An Antibody Fv Against a Lipoyl-Binding Domain Protein

The target is the lipoyl-binding domain-containing protein of Candidatus Phytoplasma phoenicium, and the binder is an antibody Fv made of a VH and a VL chain, each numbered sequentially from its first residue.

Target: MSQQIKFYEVVEGISEGTIISFKVKVGDTVQEGDSIVSIETDKVEVEIPSPQTGVITSILAKEGQVVQVGDLLAEIE

Starting design: VH: QVQLVQSGGGVVQPRRSLRLSCAASGFSFSDNYIHWVRQAPGKGLEWVAVINGPYDKTYYADSVKGRFTVSRDNSKNTLYLQMNSLRAEDTSVYYCARFFRFKLSGSGISIQGGTWGQGTLVTVSS VL: QPVLTQPPSASGSPGQRVTISCSGSSSNIGSSGVNWYQQLPGTAPKLLIYSNNKRPSGVPDRFSGSKSGTSASLAISGLQSEDEAVYYCAAADSSLSYGIVFGGGTKLTVL

All structures and outcomes described here were computed, the outcomes from interface scores; none was measured by experiment.

Once VH Pro54Arg and VH Leu104Ile were together in the sequence, predicted affinity was about unchanged, and the starting design remained the running best. Pro54, in CDR-H2, had rested against target Tyr8, whereas Arg54 found no lasting partner. Leu104, in CDR-H3, had packed against target Val44; Ile104 made only light contact with Glu45 and Val46. Contacts from VH Asp31, Tyr33 and Tyr55 to the target also disappeared. The contacts do not explain why these losses carried no net predicted cost.

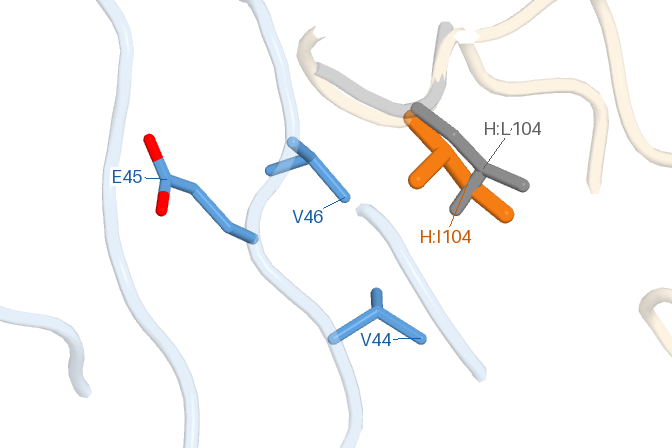
VH Leu104Ile near target residues Val44, Glu45 and Val46, with the old side chain in gray, the new one in orange and the target in blue. These views use one predicted model apiece and draw its polar contacts as dashes; a bond that most other predictions lack is treated as absent in the text.

Change: VH Gly106Ala. Predicted effect on the binder's hold on the target: looser, so the mutation was not kept. Gly106, in CDR-H3, had only grazed target Glu47, and Ala106 did not reach the target at all. Elsewhere VH Lys57 gained a salt bridge with Glu32, and Ser105 a hydrogen bond to Glu47. Those gains should have helped, so the contacts leave the result unexplained; perhaps the loop had little room for even a methyl group.

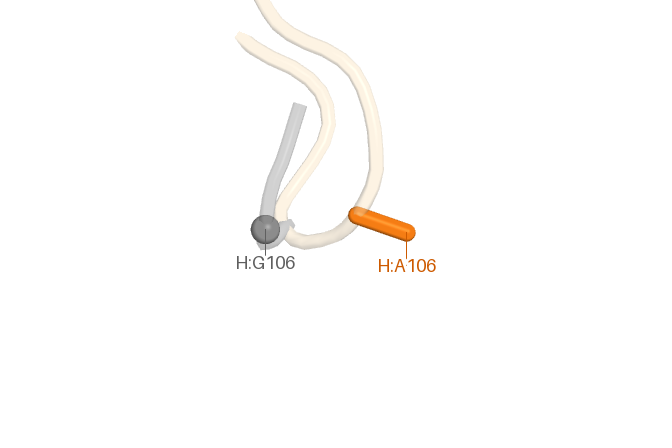
VH Gly106Ala, with no target residue close enough to be drawn.

With VL Tyr98Arg, binding was predicted to come out weaker than for the running best, which stood. Tyr98, in CDR-L3, had touched target Glu32 only lightly. Arg98 formed a salt bridge with it, as opposite charges would suggest, and VH Lys57 formed another. In exchange, VH Gln112 lost its hydrogen bond to Glu12. The new charge pairing evidently did not pay for itself in the model, possibly because the aromatic ring was worth more here.

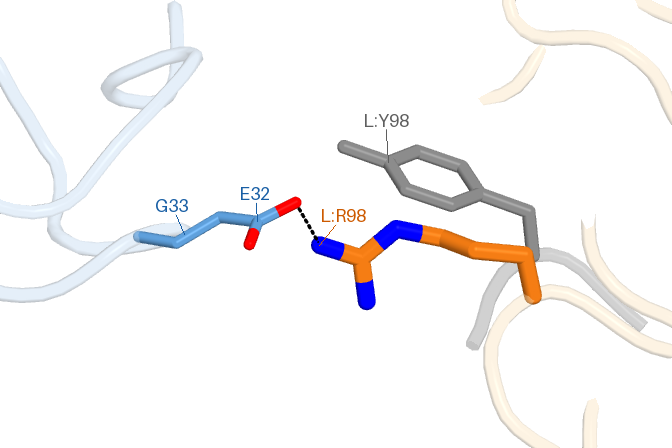
VL Tyr98Arg near target residues Glu32 and Gly33.

Predicted binding affinity following VH Phe100Glu turned out lower, and the mutation was dropped. Phe100, in CDR-H3, had packed against target Glu9, Val10, Val11 and Glu12. The model gave no reliable placement for the variant, so its new contacts cannot be read. A likely reason is charge: glutamate brings a negative group to a patch that already holds two glutamates, and gives up the greasy ring that covered the valines.

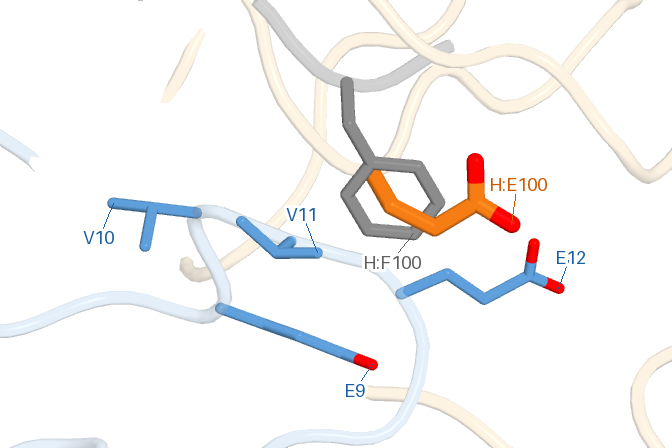
VH Phe100Glu, laid onto the earlier design's pose, near target residues Glu9, Val10, Val11 and Glu12.

The VH Phe100Tyr variant was also set aside: it was predicted to bind the target worse than the running best. Tyr100 kept every packing contact of Phe100, with Glu9, Val10, Val11 and Glu12, and added a hydrogen bond to Glu9. On contacts alone it looked like an improvement. The added hydroxyl may have been a poor fit for a largely nonpolar spot, at a cost the extra hydrogen bond did not cover.

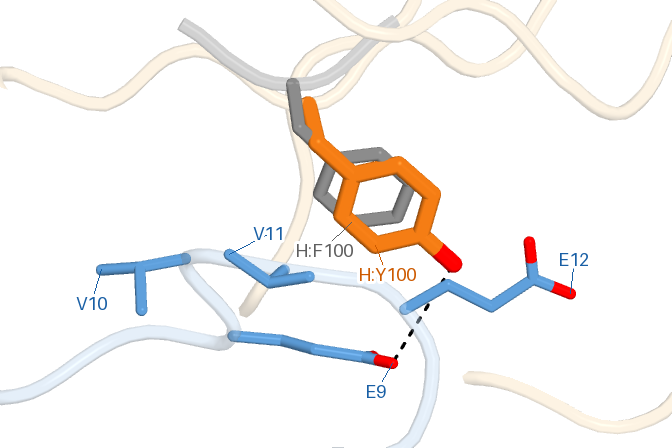
VH Phe100Tyr near target residues Glu9, Val10, Val11 and Glu12.

Once VH Asp31Asn and VH Thr58Ile were both in the sequence, predicted affinity was higher, and the pair was carried forward as the new running best. Asp31, in CDR-H1, had formed a salt bridge with target Lys6, packed against Val69 and shared a backbone-to-backbone hydrogen bond with Glu9. Asn31 replaced the salt bridge with a hydrogen bond, kept the other two contacts and added packing against Tyr8. Residue 58, in CDR-H2, had no lasting target contact before or after.

Around them, the backbone of VH Arg101 gained a hydrogen bond to Tyr8, and the Lys103 side chain one to the backbone of Gly33. Lost were the Tyr59 hydrogen bond to Glu32, the Lys103 salt bridge with Glu47 and the Leu104 packing on Val44. Removing a negative charge close to Glu9 may have helped, but the two mutations were never separated, so neither can be given the credit.

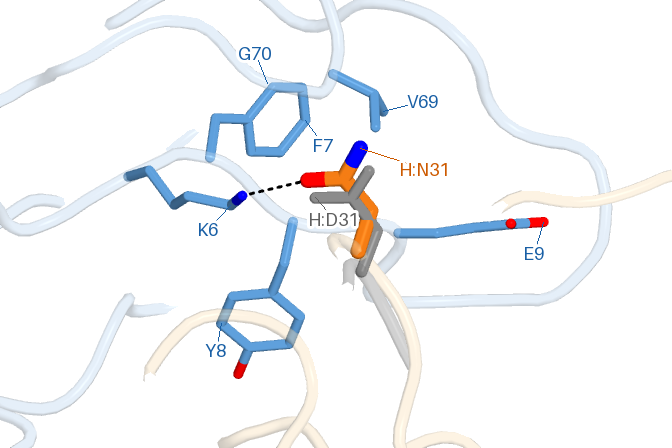
VH Asp31Asn near target residues Lys6, Phe7, Tyr8, Glu9, Val69 and Gly70.

Change: VH Asn31Asp, restoring the original residue, together with VH Lys103Pro. Predicted effect on the binder's hold on the target: much looser, and the running best stood. Lys103, in CDR-H3, had offered hydrogen bonds to the backbone of Gly33 and to Ser35, a backbone-to-backbone hydrogen bond with Glu47, and packing against Glu47. Neither new residue could be placed reliably. Proline has no positive charge to set beside Glu47, which probably hurt, though the share belonging to each mutation is unknown.

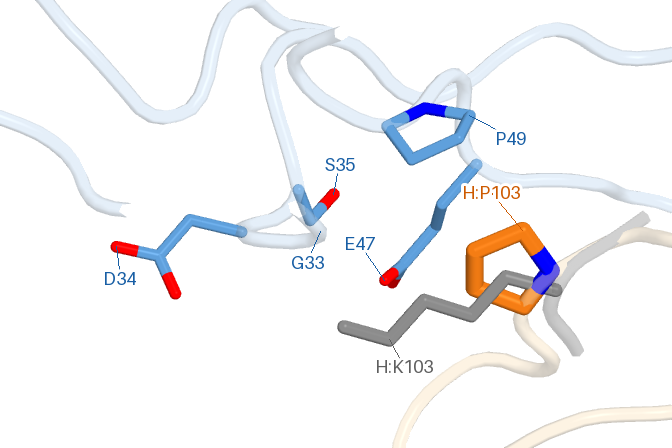
VH Lys103Pro near target residues Gly33, Asp34, Ser35, Glu47 and Pro49.

With VH Phe102Arg, binding was predicted to come out weaker than for the running best, so Phe102 was retained. This CDR-H3 residue had packed against target Val10, Val11 and Val46. Arg102 stayed near Val10 and Val46 and made a hydrogen bond to the backbone of Val10, but let go of Val11. Several polar contacts appeared elsewhere, including a salt bridge between VH Lys103 and Glu47, while the Lys103 hydrogen bond to Gly33 was lost. A charged side chain is probably a poor match for a cluster of valines.

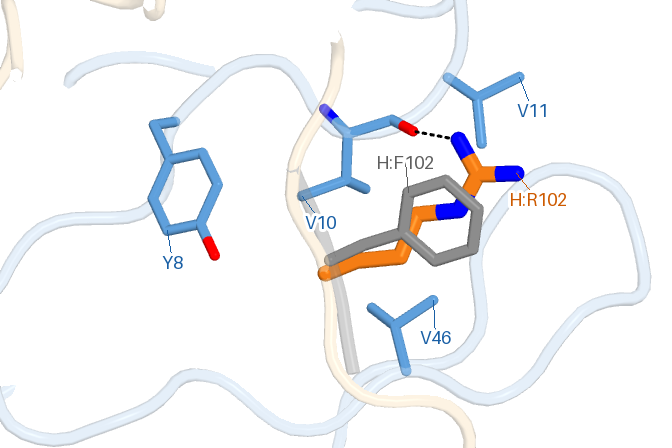
VH Phe102Arg near target residues Tyr8, Val10, Val11 and Val46.

Predicted binding affinity following the paired mutations VH Phe100Lys and VH Arg101Asn turned out much lower, and neither was kept. Phe100 had packed across Glu9, Val10, Val11 and Glu12, and the backbone of Arg101 had made a hydrogen bond to Tyr8. The new residues had no dependable position in the model. Lysine could in principle attract the two glutamates, but it lacks the aromatic surface that covered the valines, which may be the larger loss. The pair does not show how much Arg101Asn contributed.

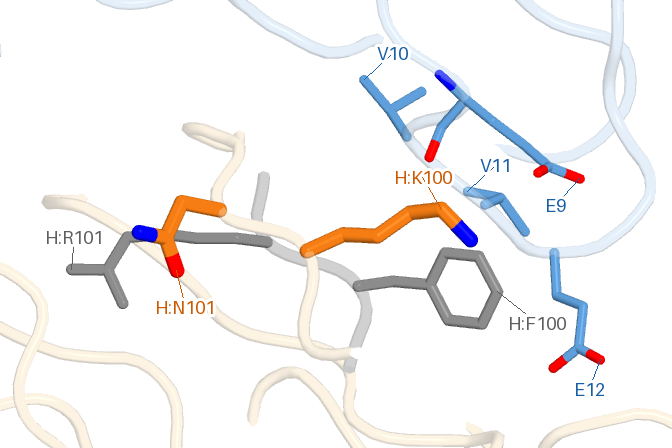
VH Phe100Lys and VH Arg101Asn near target residues Glu9, Val10, Val11 and Glu12.

The VL Ser97Thr variant brought no predicted gain and no loss, and the running best was left as it was. Ser97, in CDR-L3, had brushed target Glu32, and Thr97 did the same. The two side chains share a hydroxyl and differ by one methyl group, so a small effect at the edge of the interface is unsurprising.

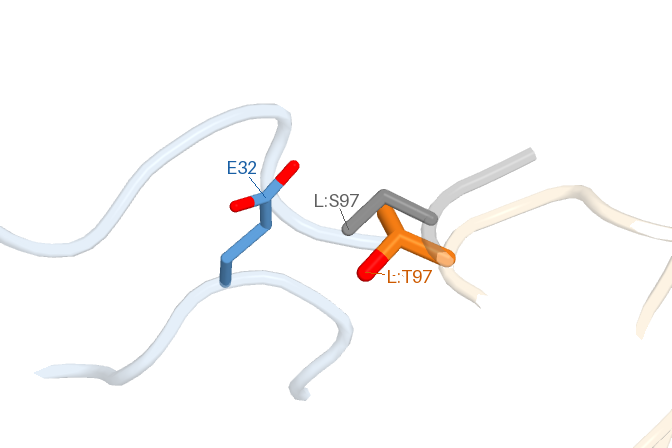
VL Ser97Thr near target residue Glu32.

Once VH Asn31Trp was in the sequence, predicted affinity was lower, and Asn31 stayed. Trp31 packed broadly, against Lys6, Tyr8, Val69 and Gly70, but gave up the hydrogen bonds of Asn31 to Lys6 and Glu9. The backbone hydrogen bond from VH Ser30 to Lys6, the Asn32 hydrogen bond to Glu9 and the Pro54 contact with Lys6 went too. New contacts from Tyr59, Lys103 and Leu104 did not make up for this. The bulk of tryptophan probably disturbed its neighbors.

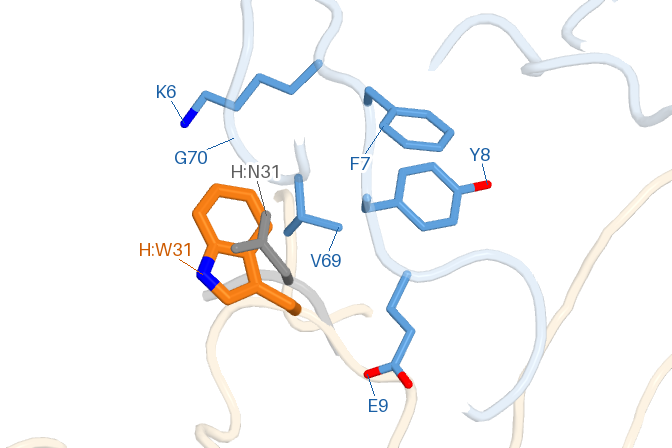
VH Asn31Trp near target residues Lys6, Phe7, Tyr8, Glu9, Val69 and Gly70.

Change: VH Pro54Asp with VH Ser105Asn. Predicted effect on the binder's hold on the target: much looser, and both were discarded. In the running best, Pro54 packed against Lys6 and Tyr8; Asp54 held on to neither, despite a charge opposite to that of Lys6. Residue 105, in CDR-H3, made only slight contact with the target before and after. The hydrogen bonds of Ser30 and Asn31 to Lys6, and of Asn31 to Glu9, were also lost. Losing the nonpolar proline surface may have mattered, but the pair leaves the blame undivided.

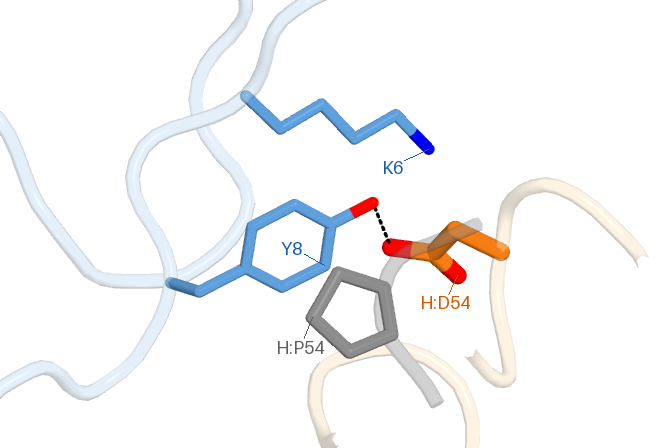
VH Pro54Asp near target residues Lys6 and Tyr8.

With VH Phe100Leu, binding was predicted to come out far weaker than for the running best, which was unchanged. Leu100 still packed against Glu9, Val10, Val11 and Glu12, the same four residues as Phe100. The one listed loss was the Lys103 hydrogen bond to the backbone of Gly33. Leucine is nonpolar but smaller and not aromatic, so it probably filled the site less well.

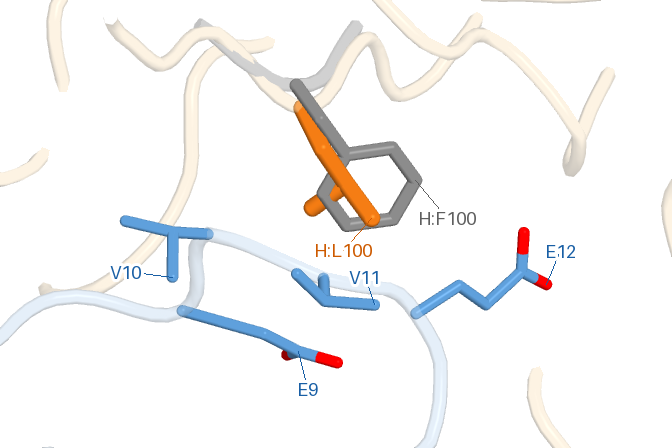
VH Phe100Leu near target residues Glu9, Val10, Val11 and Glu12.

Predicted binding affinity following VH Pro54Ser turned out much lower, and proline was kept. Ser54 lost the packing against Lys6 and Tyr8. The hydrogen bonds of Ser30 and Asn31 to Lys6, and of Asn31 to Glu9, vanished as well, while VL Tyr98 gained one to Glu32. Here the mutation stood alone, so the drop belongs to position 54. Serine is smaller and more polar than proline, and probably covered Tyr8 poorly.

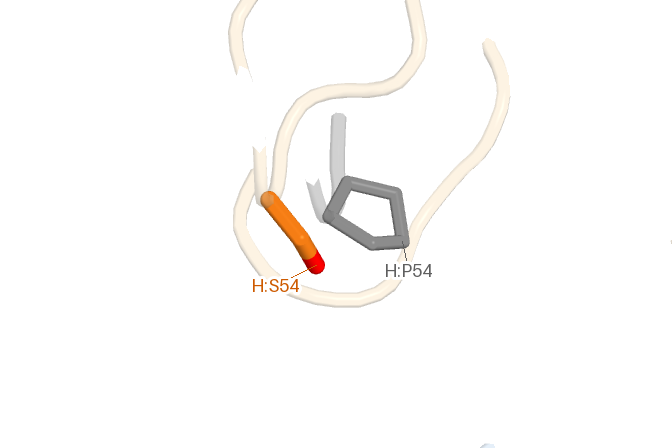
VH Pro54Ser, with the old binder laid onto the new pose and no target residue close enough to be drawn.

The VH Tyr33Phe variant was predicted to bind the target better, and it became the new running best. Tyr33, in CDR-H1, had packed against target Tyr8, and Phe33 did the same. Lys103 gained packing against Pro49, while Pro54 lost its contact with Lys6 but kept Tyr8. The tyrosine hydroxyl had no listed bond to the target, so shedding a polar group that was not being used may explain the gain.

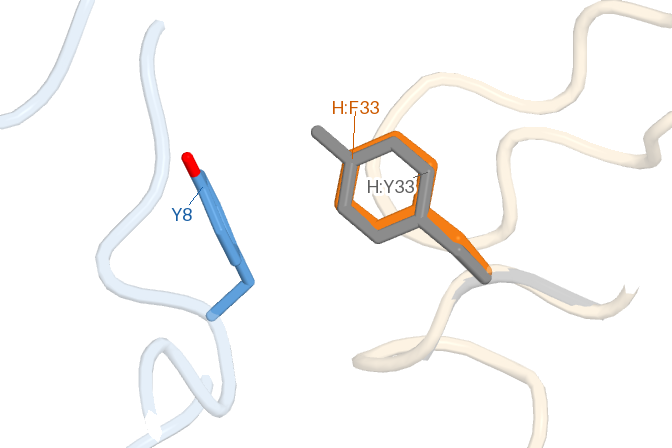
VH Tyr33Phe near target residue Tyr8.

Once VH Ile109Asn was in the sequence, predicted affinity was lower, and the mutation was rejected. Ile109, in CDR-H3, had packed against Gly33 and Pro49; Asn109 kept only a faint contact with Gly33. The Lys103 packing against Pro49 and the VL Tyr98 hydrogen bond to the backbone of Pro51 also went. A polar amide is likely a poor substitute for a greasy side chain beside proline.

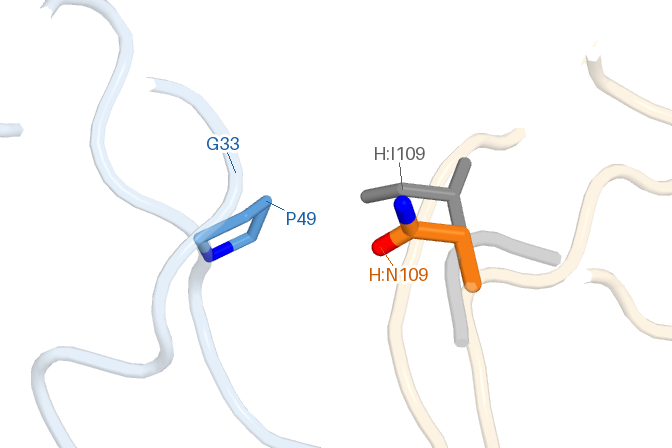
VH Ile109Asn near target residues Gly33 and Pro49.

Change: VH Pro54Thr. Predicted effect on the binder's hold on the target: much looser, so Pro54 stayed. Thr54 in fact packed against both Lys6 and Tyr8, where Pro54 now met only Tyr8. Lys57 and Leu104 gained contacts too. Against that, Ser30 and Asn31 lost their hydrogen bonds to Lys6, and Asn31 its packing on Tyr8. Direct contact at position 54 therefore does not account for the drop; the damage to neighboring CDR-H1 may.

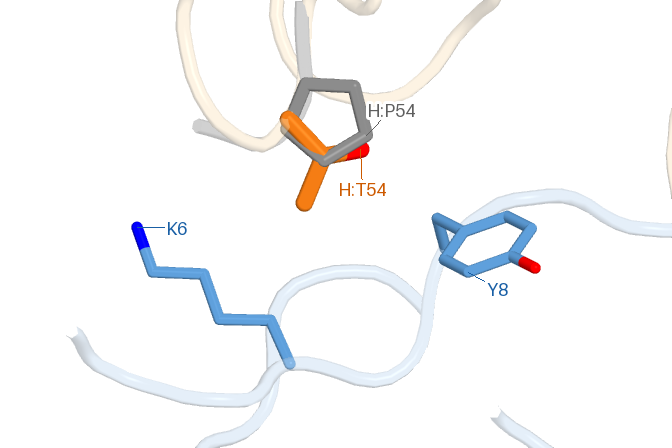
VH Pro54Thr near target residues Lys6 and Tyr8.

With VH Ile109Val, binding was predicted to come out stronger than for the running best, and the mutation was carried forward. Val109 packed against Gly33 and Pro49 just as Ile109 had, and VH Arg101 gained packing against Pro49. Valine is slightly smaller but equally nonpolar, so it may have let the loop settle more closely.

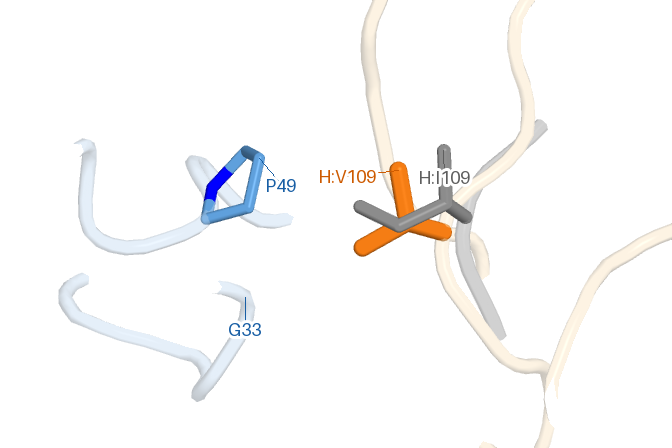
VH Ile109Val near target residues Gly33 and Pro49.

This last variant was the overall best, with predicted binding far better than that of the starting design. It carries four mutations, all in VH: Asp31Asn, Tyr33Phe, Thr58Ile and Ile109Val.

Final design: VH: QVQLVQSGGGVVQPRRSLRLSCAASGFSFSNNFIHWVRQAPGKGLEWVAVINGPYDKIYYADSVKGRFTVSRDNSKNTLYLQMNSLRAEDTSVYYCARFFRFKLSGSGVSIQGGTWGQGTLVTVSS VL: QPVLTQPPSASGSPGQRVTISCSGSSSNIGSSGVNWYQQLPGTAPKLLIYSNNKRPSGVPDRFSGSKSGTSASLAISGLQSEDEAVYYCAAADSSLSYGIVFGGGTKLTVL

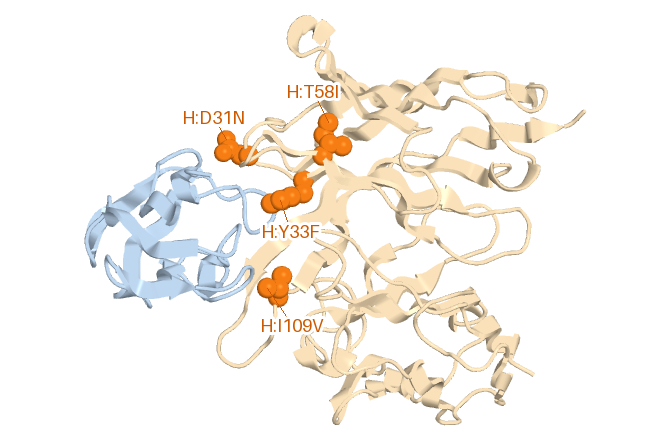
The whole final complex, with the target in pale blue, the binder in pale orange and the side chains that differ from the start as orange spheres.

What this target wants, as far as the predictions go, is a nonpolar VH surface framed by a few well-placed polar contacts. Position 100 carries much of the interface and favors phenylalanine over Glu9, Val10, Val11 and Glu12: tyrosine, leucine and glutamate were all predicted to be worse, as was lysine when paired with a second mutation. Position 102 favors phenylalanine against Val10 and Val46, and arginine is best avoided. Position 109 favors a compact nonpolar side chain against Gly33 and Pro49, with valine ahead of isoleucine and asparagine behind both. At position 33, a plain aromatic ring against Tyr8 was preferred to one with a hydroxyl.

Position 54 favors proline. Serine and threonine each cost a great deal, and aspartate did so in a pair; arginine, also in a pair and in the starting design, made little difference. At position 31, asparagine is favored over bulky tryptophan, but its advantage over aspartate was seen only alongside other mutations. Lys103 looks worth keeping for its contacts with Gly33, Ser35 and Glu47, though its only replacement, proline, was also tested in a pair. Arg98, which forms salt bridges with Glu9 and Glu12, and Tyr55, which lies across Gln3, Ile5, Lys6, Tyr8 and Pro51, were never varied, so their importance is inferred from contacts alone. Finally, an added hydrogen bond or salt bridge was no guarantee of a better prediction: Phe100Tyr and VL Tyr98Arg each gained one and still fell behind.